Engineer: The target is a bacterial DUF4160 domain-containing protein.

Target sequence: MPTICMFRGIKIYINYKDHLPPHFHAEYGEYDCCITIEDIELLTGSMPNKQLKMLFGWAALHQEELKEEWYLAQLQKELFAIEPLK

Starting nanobody, numbered sequentially along the chain: EVQLVESGGGLVQPGGSLRLSCAASGFAFSSRFTAWYRQAPGKGRELVAGIFRTGRLIYADSVKGRFTISRDNAKNTLYLQMNSLRPEDTAVYYCAATDLPLTEDPFEEHWGQGTLVTVSS

A model of the two together, with the target as the first chain:
Amino acid sequence: MPTICMFRGIKIYINYKDHLPPHFHAEYGEYDCCITIEDIELLTGSMPNKQLKMLFGWAALHQEELKEEWYLAQLQKELFAIEPLK
Amino acid sequence: EVQLVESGGGLVQPGGSLRLSCAASGFAFSSRFTAWYRQAPGKGRELVAGIFRTGRLIYADSVKGRFTISRDNAKNTLYLQMNSLRPEDTAVYYCAATDLPLTEDPFEEHWGQGTLVTVSS
């Protein structure tokens, strides 16, 4: 559960060797969800609407880095931190 | 038309060095994940080293510290410097450029024809 970014109370991580489709996890308080990397859509779980919109915007800005993180995670290599949403 | 042409393979003794080159035409290496893969007889193709679009590098554990990947964007050429070669490094080495394999959808890959590296005493 390597954390790749944190902003505004949201923790974002990618699990090593996680199942397809490529996705990242986000936690906010008691909420958690998975968002797909290619299409940037809610895959599972729930997230308050404001945080979900911030996650979609952040993911769109950093989509290439998220693809690289997923690839690294599948190879069980060290992940890198992504710039937080301002 | 996209083409990738590898060169620099050959026969070398254990402990020796080789430098592989891959010249690309029809696209820019900087626009894709670019990498060297290798395939030994009877085995699958495995990643040796790669350069992400962001410039980040990745190496297989078996070659870390011995091999160095680099890219010359002005010459549109990818290199693999192979030092301290071992018999286990014997394989056909392929240059590849691809979108990362992130989905079930087909992704386009461009592969060279390969260059043989044989490490034998």
């Amino acid at each position: 559960m390597p954390t790749i970014c944190m902003f505004r109370g949201i923790k974002i991580y990618i699990n090593y060797k996680d199942h397809l489709p490529p996705h990242f996890h986000a936690e906010y308080g008691e909420y958690d969800c998975c968002i797909t990397i290619e299409d940037i859509e809610l895959l599972t779980g729930s997230m308050p609407n404001k945080q979900l919109k911030m996650l979609f915007g952040w993911a769109a800005l950093h989509q290439e880095e998220l693809k690289e993180e997923w690839y690294l995670a599948q190879l069980q290599k060290e992940l890198f931190a992504i710039e937080p949403l301002k | 038309e996209v083409q990738l042409v590898e060169s620099g393979g050959g026969l070398v003794q254990p402990g020796g060095s080789l430098r592989l080159s891959c010249a690309a035409s029809g696209f820019a290496f900087s626009s894709r994940f670019t990498a060297w893969y290798r395939q030994a007889p009877g085995k699958g193709r495995e990643l040796v080293a790669g350069i992400f679009r962001t410039g980040r590098l990745i190496y297989a554990d078996s070659v870390k510290g011995r091999f160095t990947i680099s890219r010359d964007n002005a010459k549109n050429t990818l290199y693999l410097q192979m030092n301290s070669l071992r018999p286990e490094d014997t394989a056909v080495y392929y240059c590849a450029a691809t979108d990362l394999p992130l989905t079930e959808d087909p992704f386009e890959e461009h592969w060279g024809q390969g260059t043989l590296v044989t490490v034998s005493s």

Analyst: Every structure and outcome here is computed, and none is measured.

Engineer: In the binder's CDR2, Thr54 rests against target Glu68 and hydrogen-bonds to it through both side chain and backbone, while Arg56 lies on target Phe80. What does T54Y+R56K do?

Analyst: It is predicted to bind much more weakly than the starting design, with no reliable pose. Tyrosine probably cannot reproduce threonine's short hydrogen bond, though the lysine may also contribute.

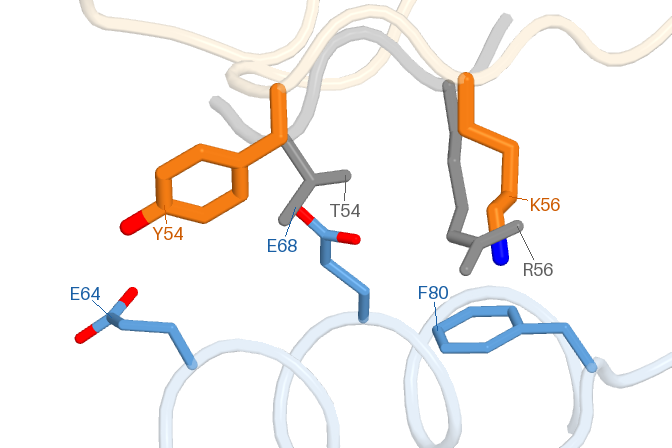
T54Y+R56K near target Glu64, Glu68 and Phe80, with old side chains gray, new ones orange and target residues blue. Here and below, any dashes link polar atoms that lie close in one sampled model; some don't hold up in repeat predictions, and the text doesn't count them.

Engineer: What about L100V in CDR3, where the leucine contacts target Glu68 and Tyr71?

Analyst: Predicted binding is weaker, and the variant's placement is uncertain. In these surroundings, the shorter valine may fail to replace leucine's packing.

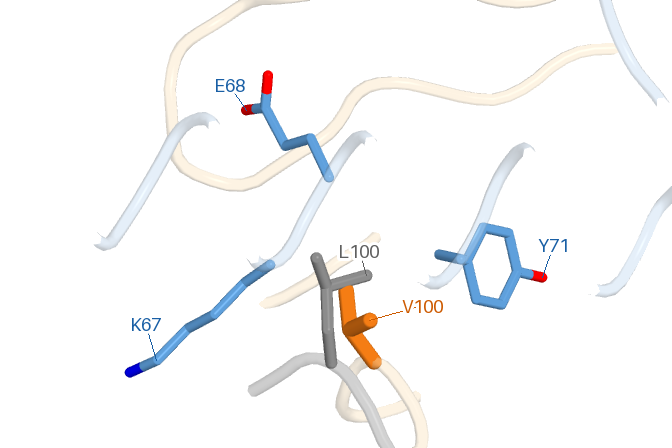
L100V beside target Lys67, Glu68 and Tyr71.

Engineer: Phe33 in CDR1 also sits against target Tyr71. How does F33H fare?

Analyst: This variant is predicted to bind more weakly. There is no dependable pose to inspect, but Tyr71 plausibly prefers a nonpolar ring to the smaller, more polar histidine.

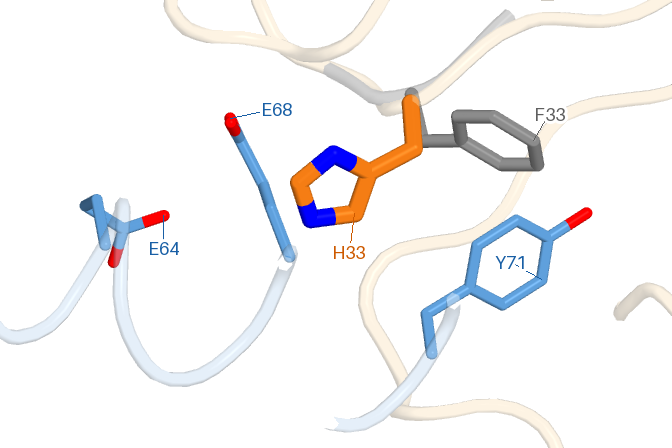
F33H with target Glu64, Glu68 and Tyr71.

Engineer: P101T+P106G replaces two CDR3 prolines, neither in steady contact with the target. What happens?

Analyst: The pair is predicted to bind more tightly and becomes the current lead. Thr101 hydrogen-bonds to target Lys67, and binder Leu102 gains a backbone hydrogen bond to target Glu38. Gly106 makes no lasting contact. Removing the prolines may let the loop settle against the target, but neither mutation can take the credit alone.

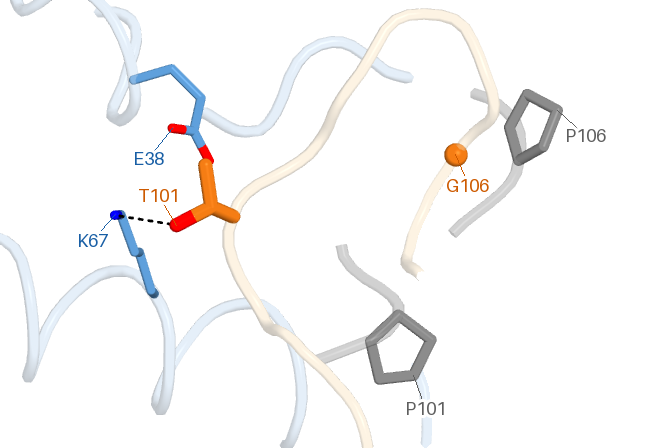
P101T+P106G near target Glu38 and Lys67, with the old binder laid onto the new pose.

Engineer: In CDR2, Phe52 touches target Glu68, Tyr71 and Leu72, Arg53 forms a salt bridge with target Glu64, and Ile58 meets target Leu72. What comes of F52Y+R53N+I58L?

Analyst: Binding is predicted to be far weaker than for the current lead, and no trustworthy pose emerges. Burying a hydroxyl at position 52 could be costly, although the three effects cannot be separated.

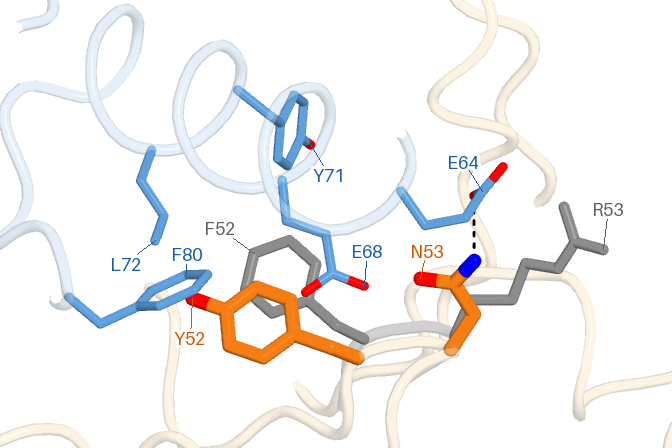
F52Y+R53N among target Glu64, Glu68, Tyr71, Leu72 and Phe80.

Engineer: Phe107 in CDR3 only grazes target Pro22 and Trp70. What does F107Y change?

Analyst: With this single mutation the binder is predicted to bind more tightly, so it joins the current lead. Tyr107 lies against target Tyr71. Its hydroxyl may favor a better ring position, though no hydrogen bond to the target appears to explain the gain.

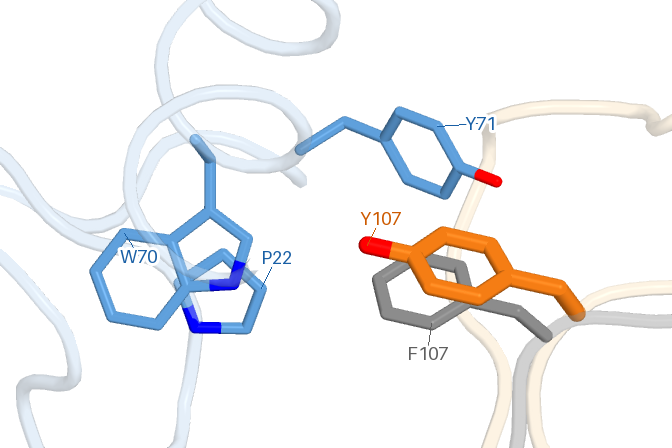
F107Y with target Pro22, Trp70 and Tyr71.

Engineer: Binder Phe52 and Leu100 share target Glu68 and Tyr71, while Leu102 covers target Leu20 and Pro22 and bonds to Glu38. How about F52K+L100K+L102Y?

Analyst: The prediction is much weaker binding, without a credible pose. Two lysines put charges where nonpolar side chains flanked Tyr71, which likely disrupts the packing. The part played by Tyr102 is unclear.

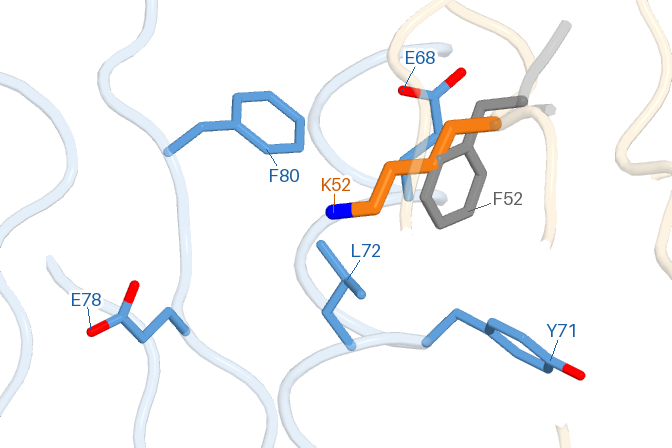
F52K laid onto the earlier design's pose, near target Glu68, Tyr71, Leu72 and Phe80.

Engineer: In the current lead, Arg56 pairs with target Glu65 and leans on Phe80, Thr101 bonds to target Lys67, and Tyr107 meets target Tyr71. What does R56I+T101Y+Y107F give?

Analyst: It is predicted to bind far more weakly. Ile56 still touches Phe80, Phe107 touches Tyr71, and Tyr101 rests on target Glu38. The salt bridge and the Lys67 hydrogen bond are gone, suggesting that packing alone is a poor substitute. Undoing F107Y may add to the loss.

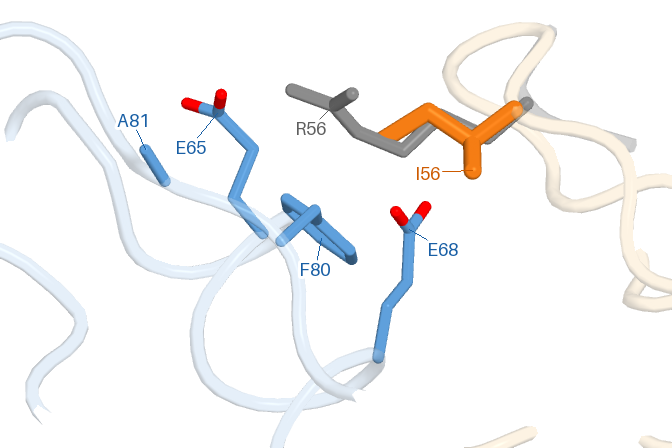
R56I beside target Glu65, Glu68, Phe80 and Ala81.

Engineer: And G55R+T101A+L102S? Gly55 in CDR2 has no stable contact, whereas binder Thr101 and Leu102 together hold target Lys67, Leu20, Pro22 and Glu38.

Analyst: Weaker binding is predicted. Neither Arg55 nor Ala101 engages the target steadily, and Ser102 merely brushes Pro22 and Glu38. The likely cost is the loss of CDR3's hydrogen bonds and nonpolar cover.

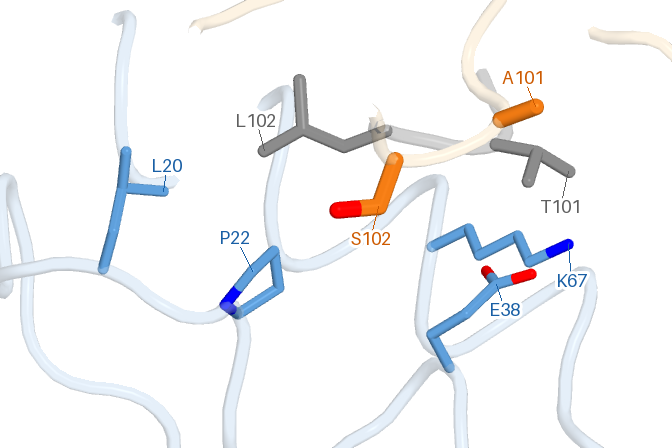
T101A+L102S near target Leu20, Pro22, Glu38 and Lys67.

Engineer: F33E+F52G changes two binder rings that contact target Tyr71. What is the result?

Analyst: The variant is predicted to bind much more weakly and cannot be placed with confidence. Glycine removes one ring and glutamate swaps the other for a charge, presumably dismantling the nonpolar cluster around Tyr71.

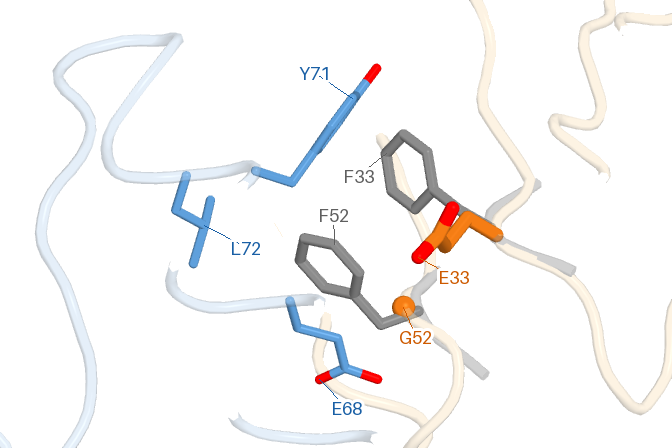
F33E+F52G laid onto the earlier design's pose, with target Glu68, Tyr71 and Leu72.

Engineer: What about T101R+L102P, replacing the threonine bonded to target Lys67 and the leucine that meets target Leu20, Pro22 and Glu38?

Analyst: Compared with the current lead, it is predicted to bind more weakly. Arg101 hardly reaches Glu38 or Lys67, and Pro102 keeps only Pro22. Elsewhere, binder Thr98 gains contact with target Tyr71, while Arg53 stops packing against target Glu64. Arginine may sit poorly beside the positive Lys67, and proline's lack of a backbone NH could explain the missing Glu38 bond.

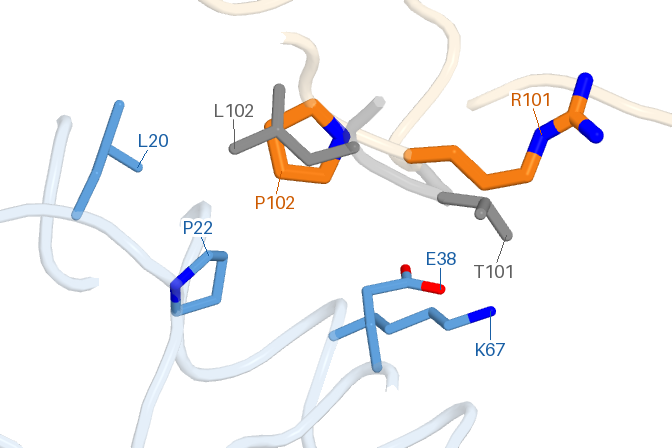
T101R+L102P with target Leu20, Pro22, Glu38 and Lys67.

Engineer: F33Y+T54K+T101S alters the binder's partners for target Tyr71, Glu68 and Lys67, respectively. How does it compare?

Analyst: Its predicted binding is weaker. Tyr33 and Ser101 preserve the old contacts, but Lys54 abandons the Glu68 hydrogen bonds for a salt bridge with target Glu64. That trade is the likeliest cause, consistent with the earlier variant containing T54Y, though neither isolates position 54.

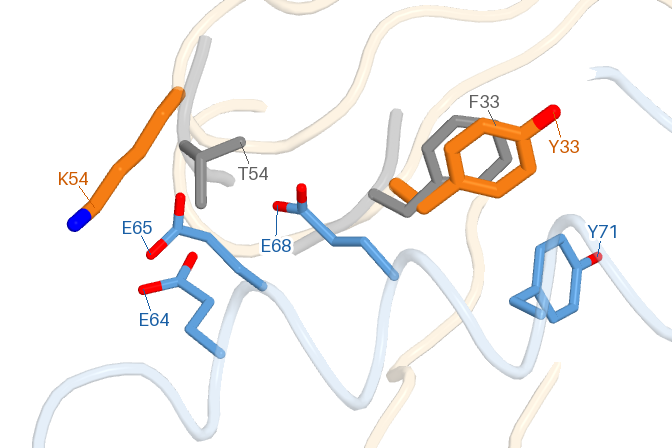
F33Y+T54K near target Glu64, Glu65, Glu68 and Tyr71.

Engineer: Binder Arg53 pairs with target Glu64, Ile58 touches target Leu72 and Lys77, and Leu100 contacts target Glu68 and Tyr71. What does R53S+I58L+L100V do?

Analyst: This combination is predicted to bind more tightly and becomes the current lead. Ser53 hydrogen-bonds to Glu64 and Glu68, adding a backbone bond to Glu68. Leu58 keeps Leu72, and Val100 sits against target Lys67 and Tyr71. Nearby, binder Phe52 reaches target Phe80, Thr54 meets target Glu65, and Arg56 bonds to that glutamate's backbone. Two hydrogen bonds disappear, from binder Tyr37 to target Tyr71 and from binder Leu102 to target Glu38.

The small serine may let CDR2 nestle closer to the acidic helix. However, L100V alone was unfavorable and I58L appeared in an unfavorable variant, so context seems to matter, and the gain belongs to the set.

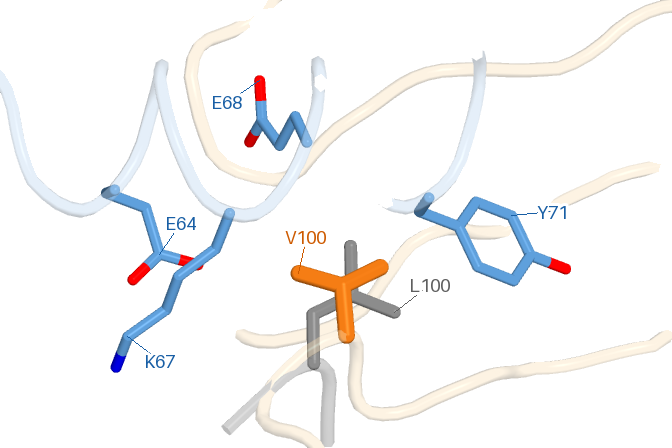
L100V beside target Glu64, Lys67, Glu68 and Tyr71.

Engineer: With binder Val100 now against target Lys67 and Tyr71, what does V100E do?

Analyst: Far weaker binding is predicted, with no reliable pose. Although glutamate could in principle pair with Lys67, it probably pays heavily for burying a charge beside Tyr71 and near target Glu68.

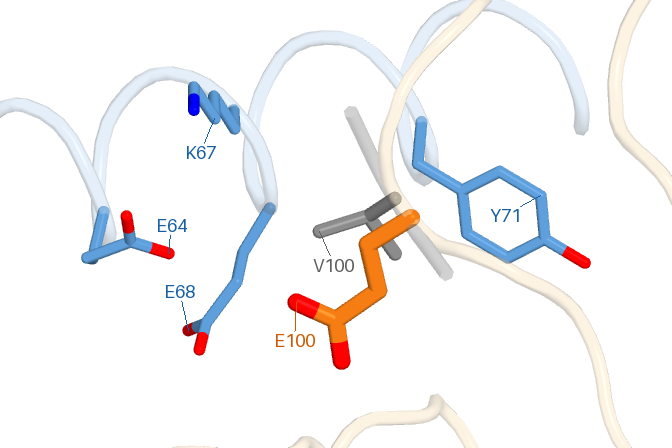
V100E with target Glu64, Lys67, Glu68 and Tyr71.

Engineer: Binder Phe52 now spans target Glu68, Tyr71, Leu72 and Phe80, and Thr98 in CDR3 touches Tyr71. How does F52R+T98W fare?

Analyst: It is predicted to bind much more weakly, and its position on the target is unresolved. Arginine likely suits the ring's largely nonpolar site poorly, and tryptophan may crowd Tyr71.

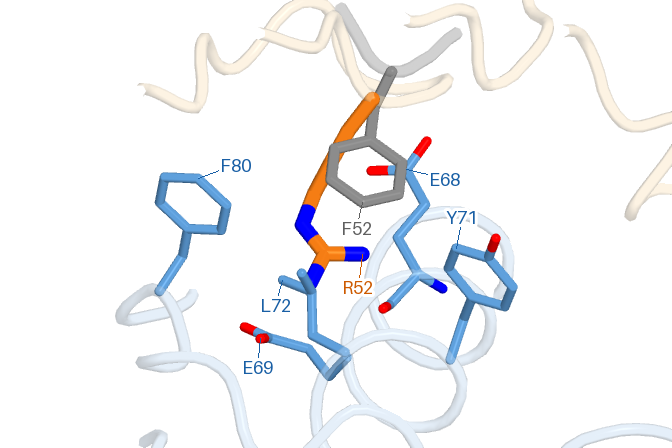
F52R laid onto the earlier design's pose, among target Glu68, Glu69, Tyr71, Leu72 and Phe80.

Engineer: F52H+R56G+L102N changes that same ring, along with Leu102, on target Leu20 and Pro22, and Arg56, which contacts target Glu65 and Phe80 and forms salt bridges with Glu68 and Glu69. What follows?

Analyst: Predicted binding is far weaker, again without a convincing pose. The variant plausibly gives up both nonpolar packing and charge pairing, in unknown shares.

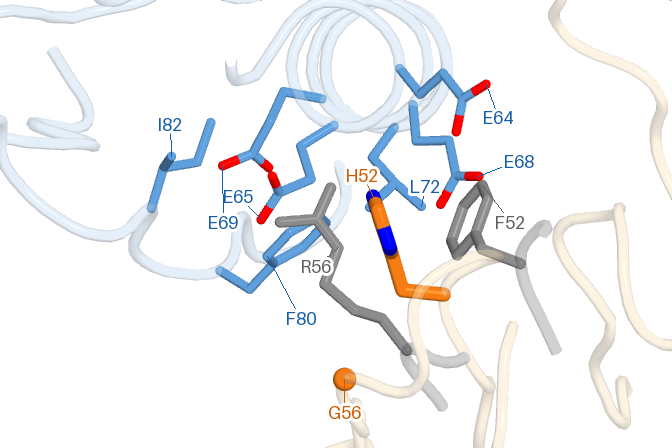
F52H+R56G near target Glu65, Glu68, Glu69, Leu72 and Phe80.

Engineer: Which design is best overall?

Analyst: The current lead, carrying R53S+I58L+L100V+P101T+P106G+F107Y. It is predicted to bind much more tightly than the start, with a confidently modelled interface.

Final sequence: EVQLVESGGGLVQPGGSLRLSCAASGFAFSSRFTAWYRQAPGKGRELVAGIFSTGRLLYADSVKGRFTISRDNAKNTLYLQMNSLRPEDTAVYYCAATDVTLTEDGYEEHWGQGTLVTVSS

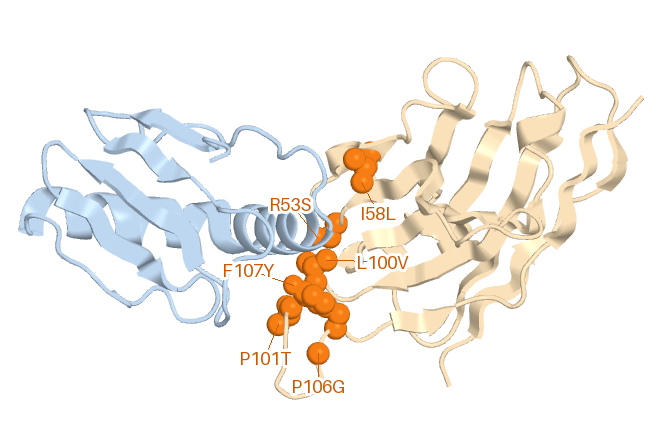
The whole final complex, with the target pale blue, the binder pale orange and side chains that differ from the start as orange spheres.

Engineer: What does this target want from a binder?

Analyst: The predictions favor uncharged packing around target Tyr71, supplied by binder Phe33, Phe52, Thr98, Val100 and Tyr107, with Leu58 on neighboring target Leu72. Along the target's acidic helix, they favor small hydroxyl residues, Ser53 and Thr54, hydrogen-bonding to Glu68, and Arg56 pairing with Glu68 and Glu69. In CDR3, they favor a small hydrogen-bonding residue at 101 for target Lys67 and leucine at 102 over target Leu20 and Pro22.

They argue against charge at binder position 100, histidine or glutamate at 33, and bulky replacements at 54 or 101. Every variant replacing Phe52, Arg56 or Leu102 is also predicted to bind more weakly, although each carries other mutations that may share the blame.